User: A tryptophan sits in a loop of my target, right beside an arginine. The target is a DUF488 domain-containing protein from Bacteroides, and the design is a 78-residue helical minibinder.

Target sequence: MEIYTSYFGKLKRLQESNILPVSITVIPPRWFGGRTYVELAPRRGMLGLSSDEYRKEFSKILRMNSPMKVYKDLEIMVRNDKKVAIALLCYESPEKFCHRHLVAEWFMEKLGIEVREFDYVPKIEAPVPEQLNLF

Starting binder: NLEDQVEYIERRIARSRNPDRHERLLRRFRRLYRRTRRAFEANPGEITEEMQNLLDEFYFVQYLLNDALDRAEEEEAQ

The two are predicted to dock like this:
């Protein structure tokens, strides 16, 4: 079973690819109407945290979960909905780091499963303003 | 954050073969960004019903723009 990360902006392309979209957000958009997997969602109290505090709190959530149980839960959803793969959705576009990428790192670290961003190819562009590291 | 979402869409539009075809929807997206940002600034640390409605609409327009851009890229690759 393939597992992807994605975001709500790719929902149409995911559906066309027969990939099960599953939200891992506290509150998905109401127009989404799809499944949520609450075990991988941040907690409601995290919505105002700084990026560093958010990462620390989400790491605690991951440590409370069994990676194999989570994988089996997702596999059951894919089979029940007769899909070919699953995508874990957050709000952020692919260039922005969010908790879905912490989940991807966790699957690789714990189970050796590669989880990639769906339909995303980083562009190499000469004139894109680069962040200057003035160190 | 919401600004990064707008910037990503703007970069995709700038790289597209016909940026002007997305102008109406981009203007709506930018207006939603400003309204949503102002709502958060007016109520720091709170998620009101108005904010949820604005966020739902903001992300719906993002979805429409992504779909339009994905379709345009497929046409350009033919």
């Amino acid at each position: 079973m393939e597992i992807y990360t994605s975001y709500f902006g790719k929902l149409k392309r995911l559906q066309e690819s027969n990939i099960l979209p599953v939200s891992i957000t506290v509150i998905p958009p109401r127009w989404f109407g799809g499944r949520t997997y609450v075990e991988l969602a941040p907690r409601r109290g995290m919505l105002g945290l700084s990026s560093d505090e958010y990462r620390k709190e989400f790491s605690k959530i991951l440590r409370m979960n069994s990676p194999m149980k989570v994988y089996k839960d997702l596999e059951i959803m894919v089979r029940n909905d007769k899909k070919v793969a699953i995508a874990l959705l957050c709000y952020e576009s692919p260039e922005k780091f969010c908790h879905r990428h912490l989940v991807a790192e966790w699957f690789m670290e714990k189970l050796g499963i590669e989880v990639r961003e769906f339909d995303y190819v980083p562009k190499i562009e000469a004139p894109v303003p680069e962040q200057l590291n003035l160190f | 954050n919401l600004e990064d979402q707008v910037e990503y869409i703007e970069r995709r539009i700038a790289r597209s073969r016909n940026p002007d075809r997305h102008e109406r929807l981009l203007r709506r997206f930018r207006r939603l960004y400003r309204r949503t940002r102002r709502a958060f600034e007016a109520n720091p640390g709170e998620i009101t019903e108005e904010m949820q409605n604005l966020l739902d609409e903001f992300y719906f327009v993002q979805y429409l723009l992504n779909d339009a851009l994905d379709r345009a890229e497929e046409e350009e690759a033919q």

Advisor: Those are target W31 and R30, which face binder helix 3. All structures and outcomes here are computed, not measured, so real binding may differ. Each trial mutates the binder and is compared with the working design, the best so far.

User: The first trial is N53M/Y59K/R71L/E74Q. N53 hydrogen-bonds to target R30, Y59 rests against target Y91, and R71 and E74 form salt bridges with target E16 and R13. In which direction does predicted binding move?

Advisor: Sharply downward, and the model cannot place the binder reliably. Polar and aromatic contacts are disturbed together, so no single mutation can be blamed.

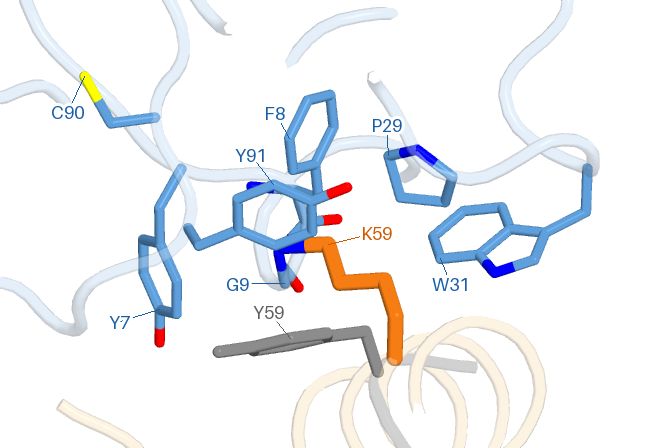
Y59K laid onto the earlier pose near target W31 and Y91, with the old side chain gray, the new one orange and target residues blue. These views use one predicted model apiece and draw its polar contacts as dashes; some don't hold up in repeat predictions, and the text doesn't count them.

User: D70 pairs with target K10 but lies near the similarly charged target D119. Does D70W strengthen the predicted hold?

Advisor: No, it weakens. W70 lies against target R13 and E16, and binder L55 and Y59 pick up target F135. These contacts apparently don't repay the lost salt bridge.

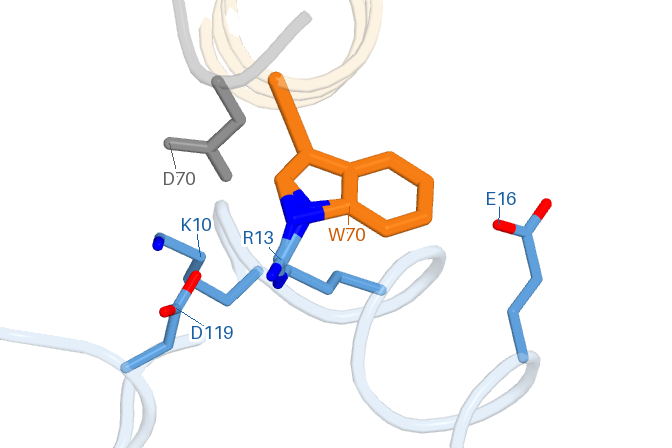
D70W with target K10, R13, E16 and D119.

User: Next is Y8W/R11A/R15Q/D70R. Y8 covers target S93, P94 and E95, R11 pairs with that E95, R15 is near target K123, and D70 pairs with target K10. Does this variant hold on more tightly?

Advisor: Seemingly not; its predicted grip loosens greatly, leaving no dependable pose. Removing salt bridges and placing arginine near a lysine could both contribute.

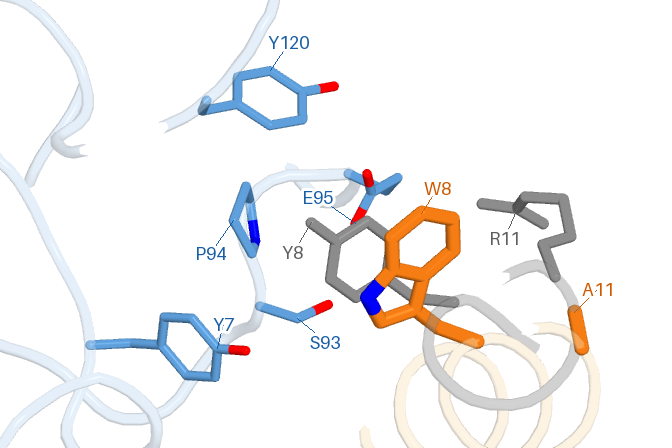
Y8W/R11A with target S93, P94 and E95.

User: Take Y59K alone, replacing the ring against target Y91. Is predicted binding lower or higher?

Advisor: Much lower, with no settled placement. Lysine probably cannot replace the broad contact between tyrosines. This mutation could by itself account for the first trial's result.

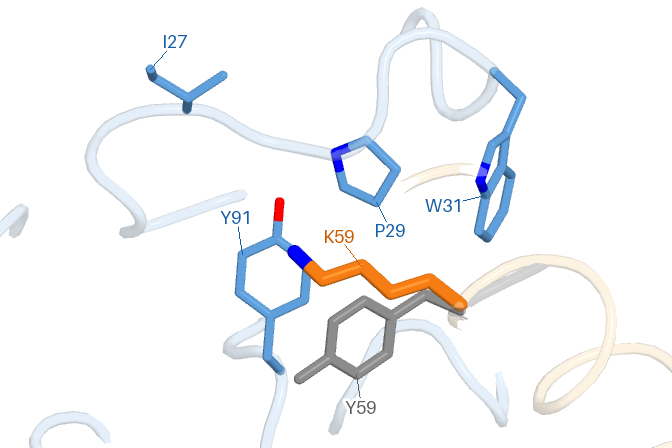
Y59K laid onto the earlier pose near target P29, W31 and Y91.

User: Y8E replaces the helix 1 ring lying over target S93, P94 and E95. I claim it makes a better binder. Do you agree?

Advisor: I disagree; it is predicted to bind far worse, and its position becomes uncertain. Glutamate likely loses the ring's fit against proline while bringing negative charge toward target E95.

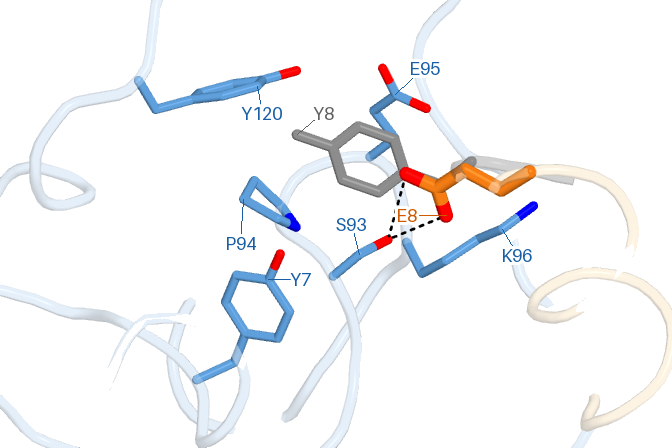
Y8E with target S93, P94 and E95.

User: D56 forms a salt bridge with target R30 and hydrogen-bonds to the backbone around R30 and W31, while F60 leans on target W31. Would D56P/F60W impair recognition?

Advisor: Yes, severely in the prediction, which finds no convincing pose. Proline removes the carboxylate and may distort helix 3, though the bulkier W60 could also be responsible.

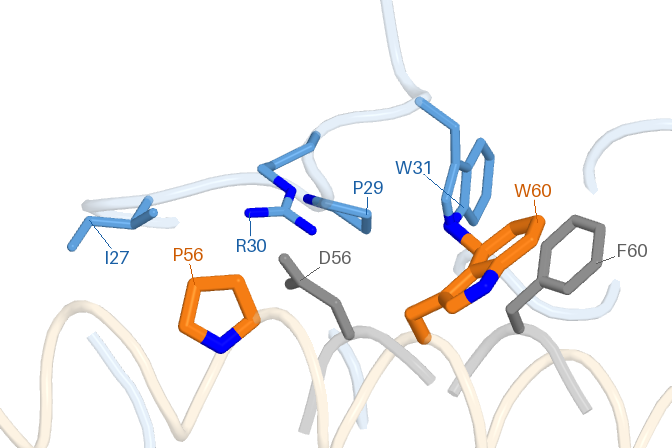
D56P/F60W with target R30 and W31.

User: Consider Y8W/D56A/F60S/N66L. Y8 covers target P94, D56 holds target R30, F60 meets target W31, and N66 hydrogen-bonds to target Y7. Which way does predicted binding go?

Advisor: Steeply down, with no trustworthy arrangement. Stripping side chains from around target R30 and W31 is a plausible cause, but the mutations can't be separated.

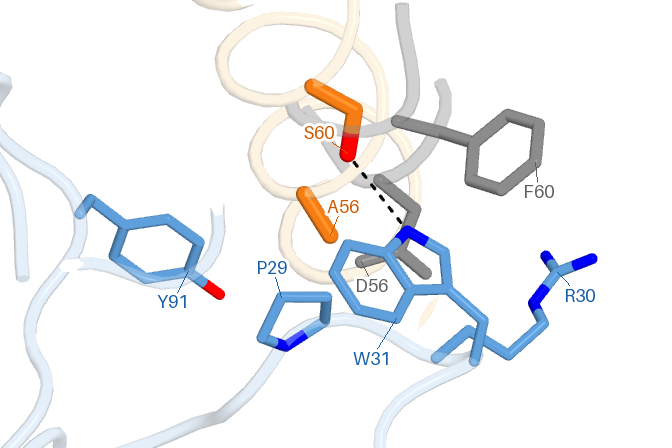
D56A/F60S with target P29, R30 and W31.

User: Q5 touches target E92 and S93, hydrogen-bonding to the serine's backbone. Does Q5Y strengthen binding?

Advisor: No, predicted binding gets weaker. The binder shifts, with Y5 meeting Q131 and L132 in the target's tail. Binder D4 loses target K96, and binder Y8 leaves target S93 and P94. A large ring seems ill suited to this backbone-facing position.

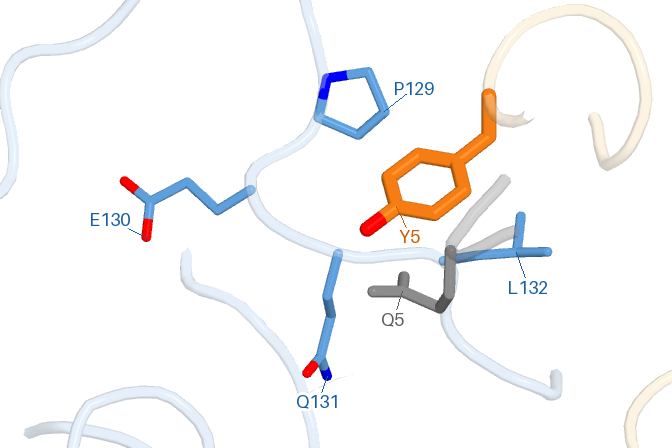
Q5Y near target Q131 and L132, with the old binder laid onto the new pose.

User: Y8H/D70H changes the ring over target P94 and the acid paired with target K10. Is the grip tighter?

Advisor: Seemingly not; the modelled grip is far looser and the pose unresolved. Histidine offers less surface at 8 and no negative charge at 70, and either might matter.

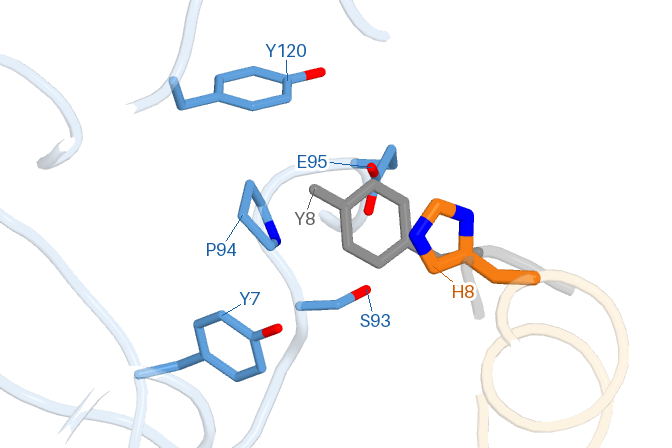
Y8H with target S93, P94 and E95.

User: Now try Y8W/N66D. Y8 lies along target S93 to E95, while N66 hydrogen-bonds to target Y7 and touches target G9. Is predicted binding lower or higher?

Advisor: Much higher, and this becomes the working design. W8 keeps the loop contacts and adds a hydrogen bond to target Y7. D66 keeps its own bond to that tyrosine and nestles against it. An acid may suit the neighborhood of target K10, but this trial cannot divide the credit.

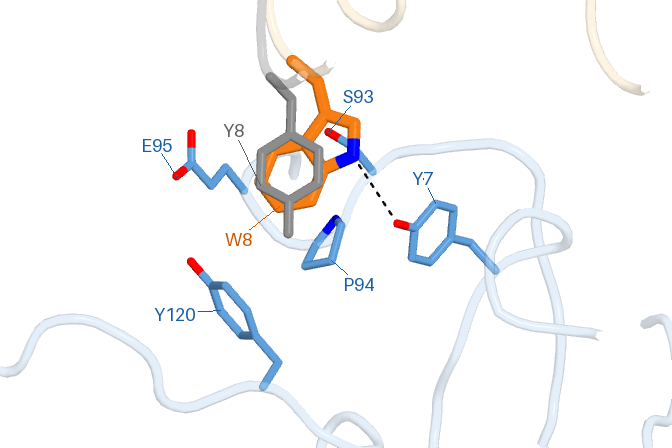
Y8W with target Y7, P94 and Y120.

User: Q5 now touches target E92 and bonds to the backbone of target S93. I claim Q5N binds better. Agree or disagree?

Advisor: Agree, it is predicted to bind better and is carried forward. N5 hydrogen-bonds to the backbone of target Y91 instead. The shorter amide may fit this loop more comfortably.

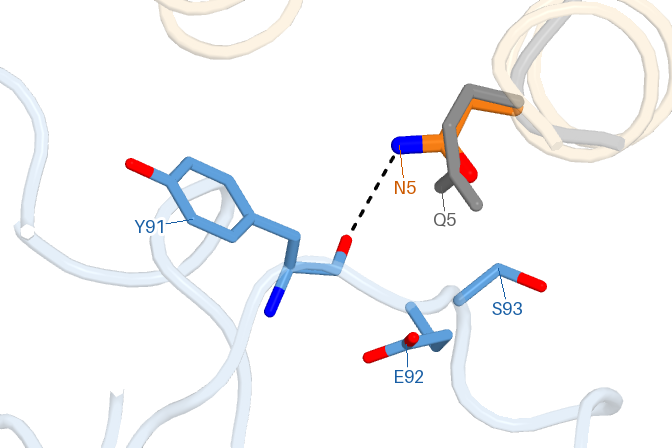
Q5N with target Y91, E92 and S93.

User: In L2M/W8Y, L2 has no lasting target contact, while W8 bonds to target Y7 and touches target S93 to E95 and Y120. Is it true that recognition would suffer?

Advisor: Not true; predicted recognition stays steady, and the working design stands. Y8 keeps the loop but loses target Y7 and Y120, while M2 stays clear. This hints that N66D mattered more than tryptophan in the earlier gain.

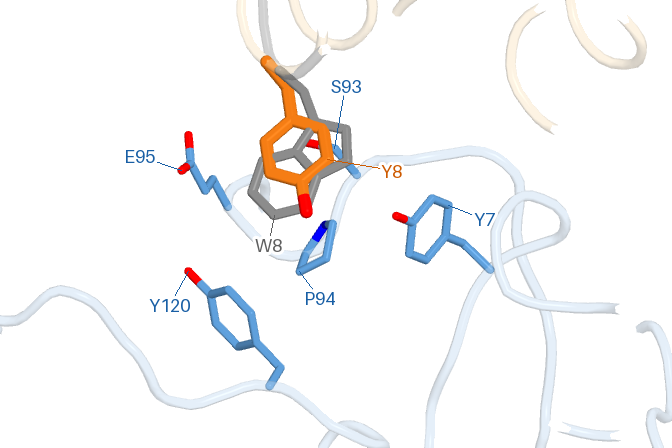
W8Y with target Y7, P94 and Y120.

User: W8Y/H22F swaps that same ring over target P94 and changes H22, on helix 2 away from the interface. Where does predicted binding go?

Advisor: Far downward, with no reliable placement. Since Y8 was just tolerated, suspicion falls on H22F, though the contacts don't explain it.

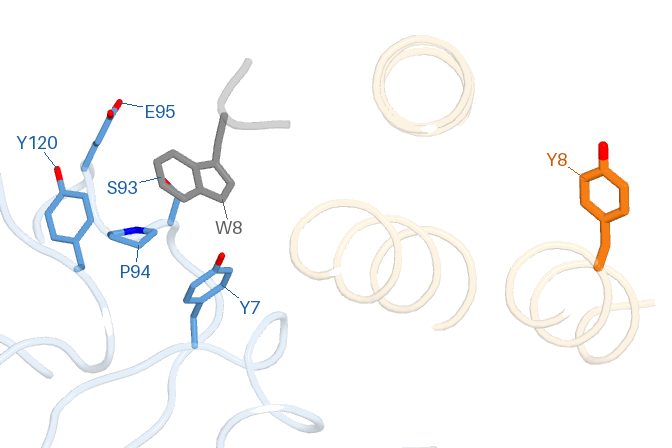
W8Y laid onto the earlier pose near target Y7, P94 and Y120.

User: Next is N5Q/E49L/F60E/D70G. N5 bonds to target Y91's backbone, E49 and D70 pair with target R30 and K10, and F60 meets target W31. Does the hold strengthen?

Advisor: No, it is predicted to weaken greatly, and the pose is uncertain. Lost salt bridges, a charge facing tryptophan and a helix-loosening glycine are all possible causes.

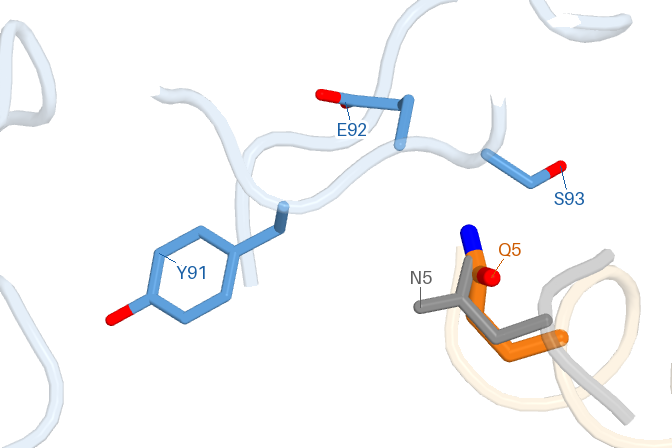
N5Q with target Y91, E92 and S93.

User: Q52 only grazes target R30, and R71 pairs with target E16 while sitting near target K12. Does Q52W/R71D hold on more tightly?

Advisor: Seemingly not; the predicted grip stays similar, so neither mutation is kept. W52 reaches target I27, D71 pairs with target R13, and binder D67 pairs with target K12. With both charges nearby, position 71 may simply trade partners.

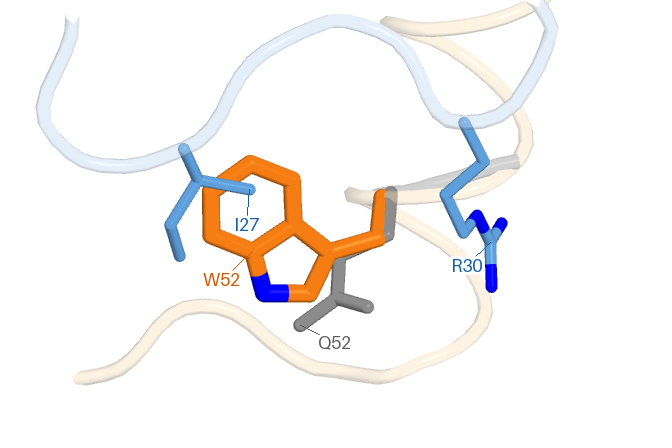
Q52W with target I27 and R30.

User: Q62 just brushes target Y7. Is predicted binding lower or higher after Q62N?

Advisor: Much lower. N62 makes no lasting target contact, and binder D70 no longer presses against target K10. The shorter amide may fall short in this setting, but such small contact changes hardly explain the drop.

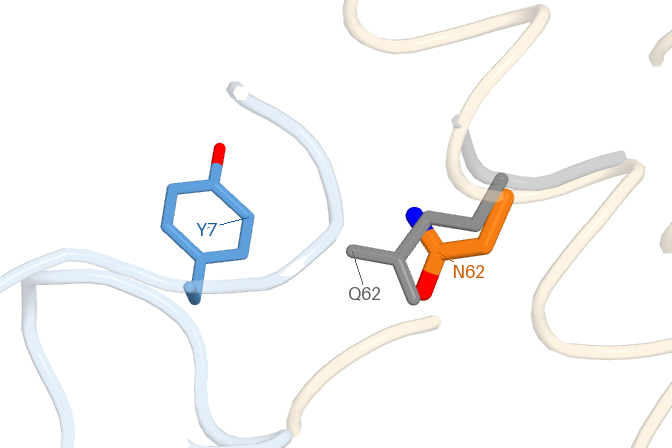
Q62N with target Y7.

User: F40, on helix 2, has no steady partner on the target. I claim F40I is a better binder. Do you agree?

Advisor: I disagree; predicted binding is about equal, and it isn't kept. I40 also stays off the target, so one hydrophobic side chain presumably substitutes for another.

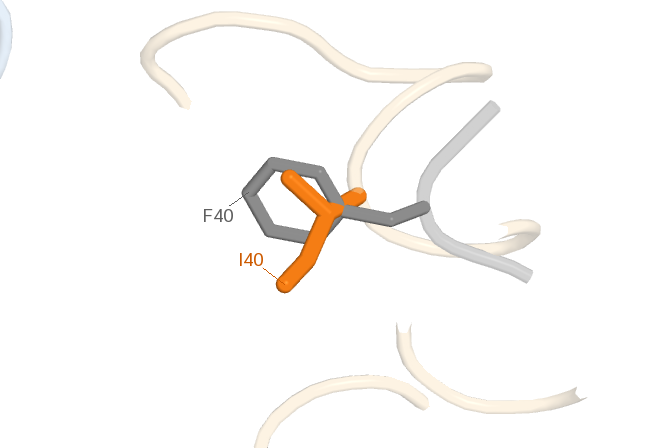
F40I, with no target residue close enough to draw.

User: Take W8Y/S16M/Y33L/Q62N. W8 contacts target Y7, Y120 and S93 to E95, Q62 brushes target Y7, and S16 and Y33 are off the interface. Would this impair recognition?

Advisor: No, predicted recognition improves, making this the working design. Y8 keeps the loop, N62 now hydrogen-bonds to target Y7, and binder D66 gains a salt bridge with target K10. M16 and L33 stay off the target. Since Q62N alone was harmful, its effect evidently depends on the accompanying mutations, perhaps through how the helices settle.

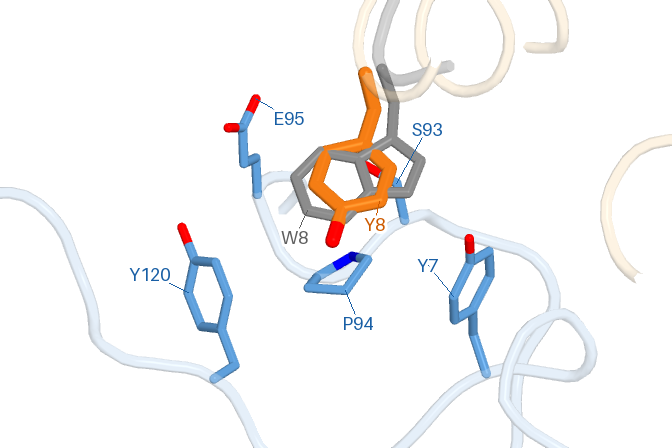
W8Y with target S93, P94 and E95.

User: Consider N5P/R11K/Y59M/R71E. N5 bonds to target Y91's backbone, Y59 meets that residue too, and R11 and R71 pair with target E95 and E16. In which direction does predicted binding move?

Advisor: Sharply downward, with no credible pose. Losing the amide at 5 and the ring at 59 are plausible causes, though neither is isolated here.

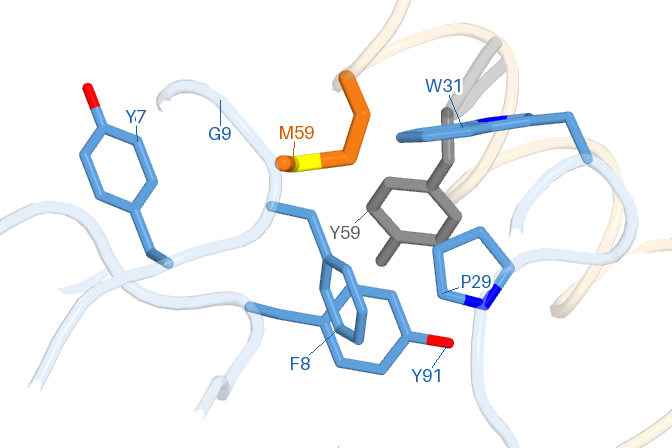
Y59M with target Y7, W31 and Y91.

User: Which design comes out best, and what does this target want?

Advisor: The best carries Q5N/S16M/Y33L/Q62N/N66D. It has a confidently modelled interface and is predicted to bind far better than the start.

Final binder: NLEDNVEYIERRIARMRNPDRHERLLRRFRRLLRRTRRAFEANPGEITEEMQNLLDEFYFVNYLLDDALDRAEEEEAQ

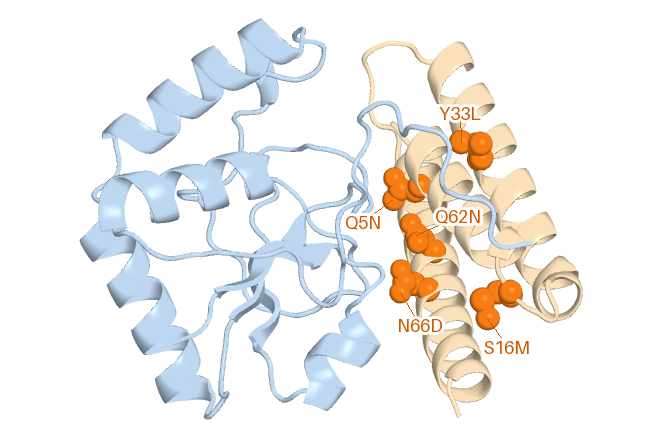
The final complex, with the target pale blue, the binder pale orange and side chains that differ from the start as orange spheres.

On binder helix 1, the predictions favor a short amide at 5 for target Y91's backbone and tyrosine or tryptophan at 8 over target P94. D4 and R11 flank them, pairing with target K96 and E95.

On helix 3, they favor keeping Y59 against target Y91 and acids at 66 and 70 beside target K10. D66 also hydrogen-bonds to target Y7, as does N62, although N62 is favored only alongside its companion mutations. Binder F60 and Y63 cover target W31, while E49, N53 and D56 surround target R30. These last positions were changed only in groups or not at all, so their individual importance is less certain.

The predictions argue against glutamate at 8, lysine at 59 and bulky rings at 5 or 70, even when those rings find new contacts. They also counsel caution with proline in the contacting helices, and with assuming that a mutation behaves the same way in every combination.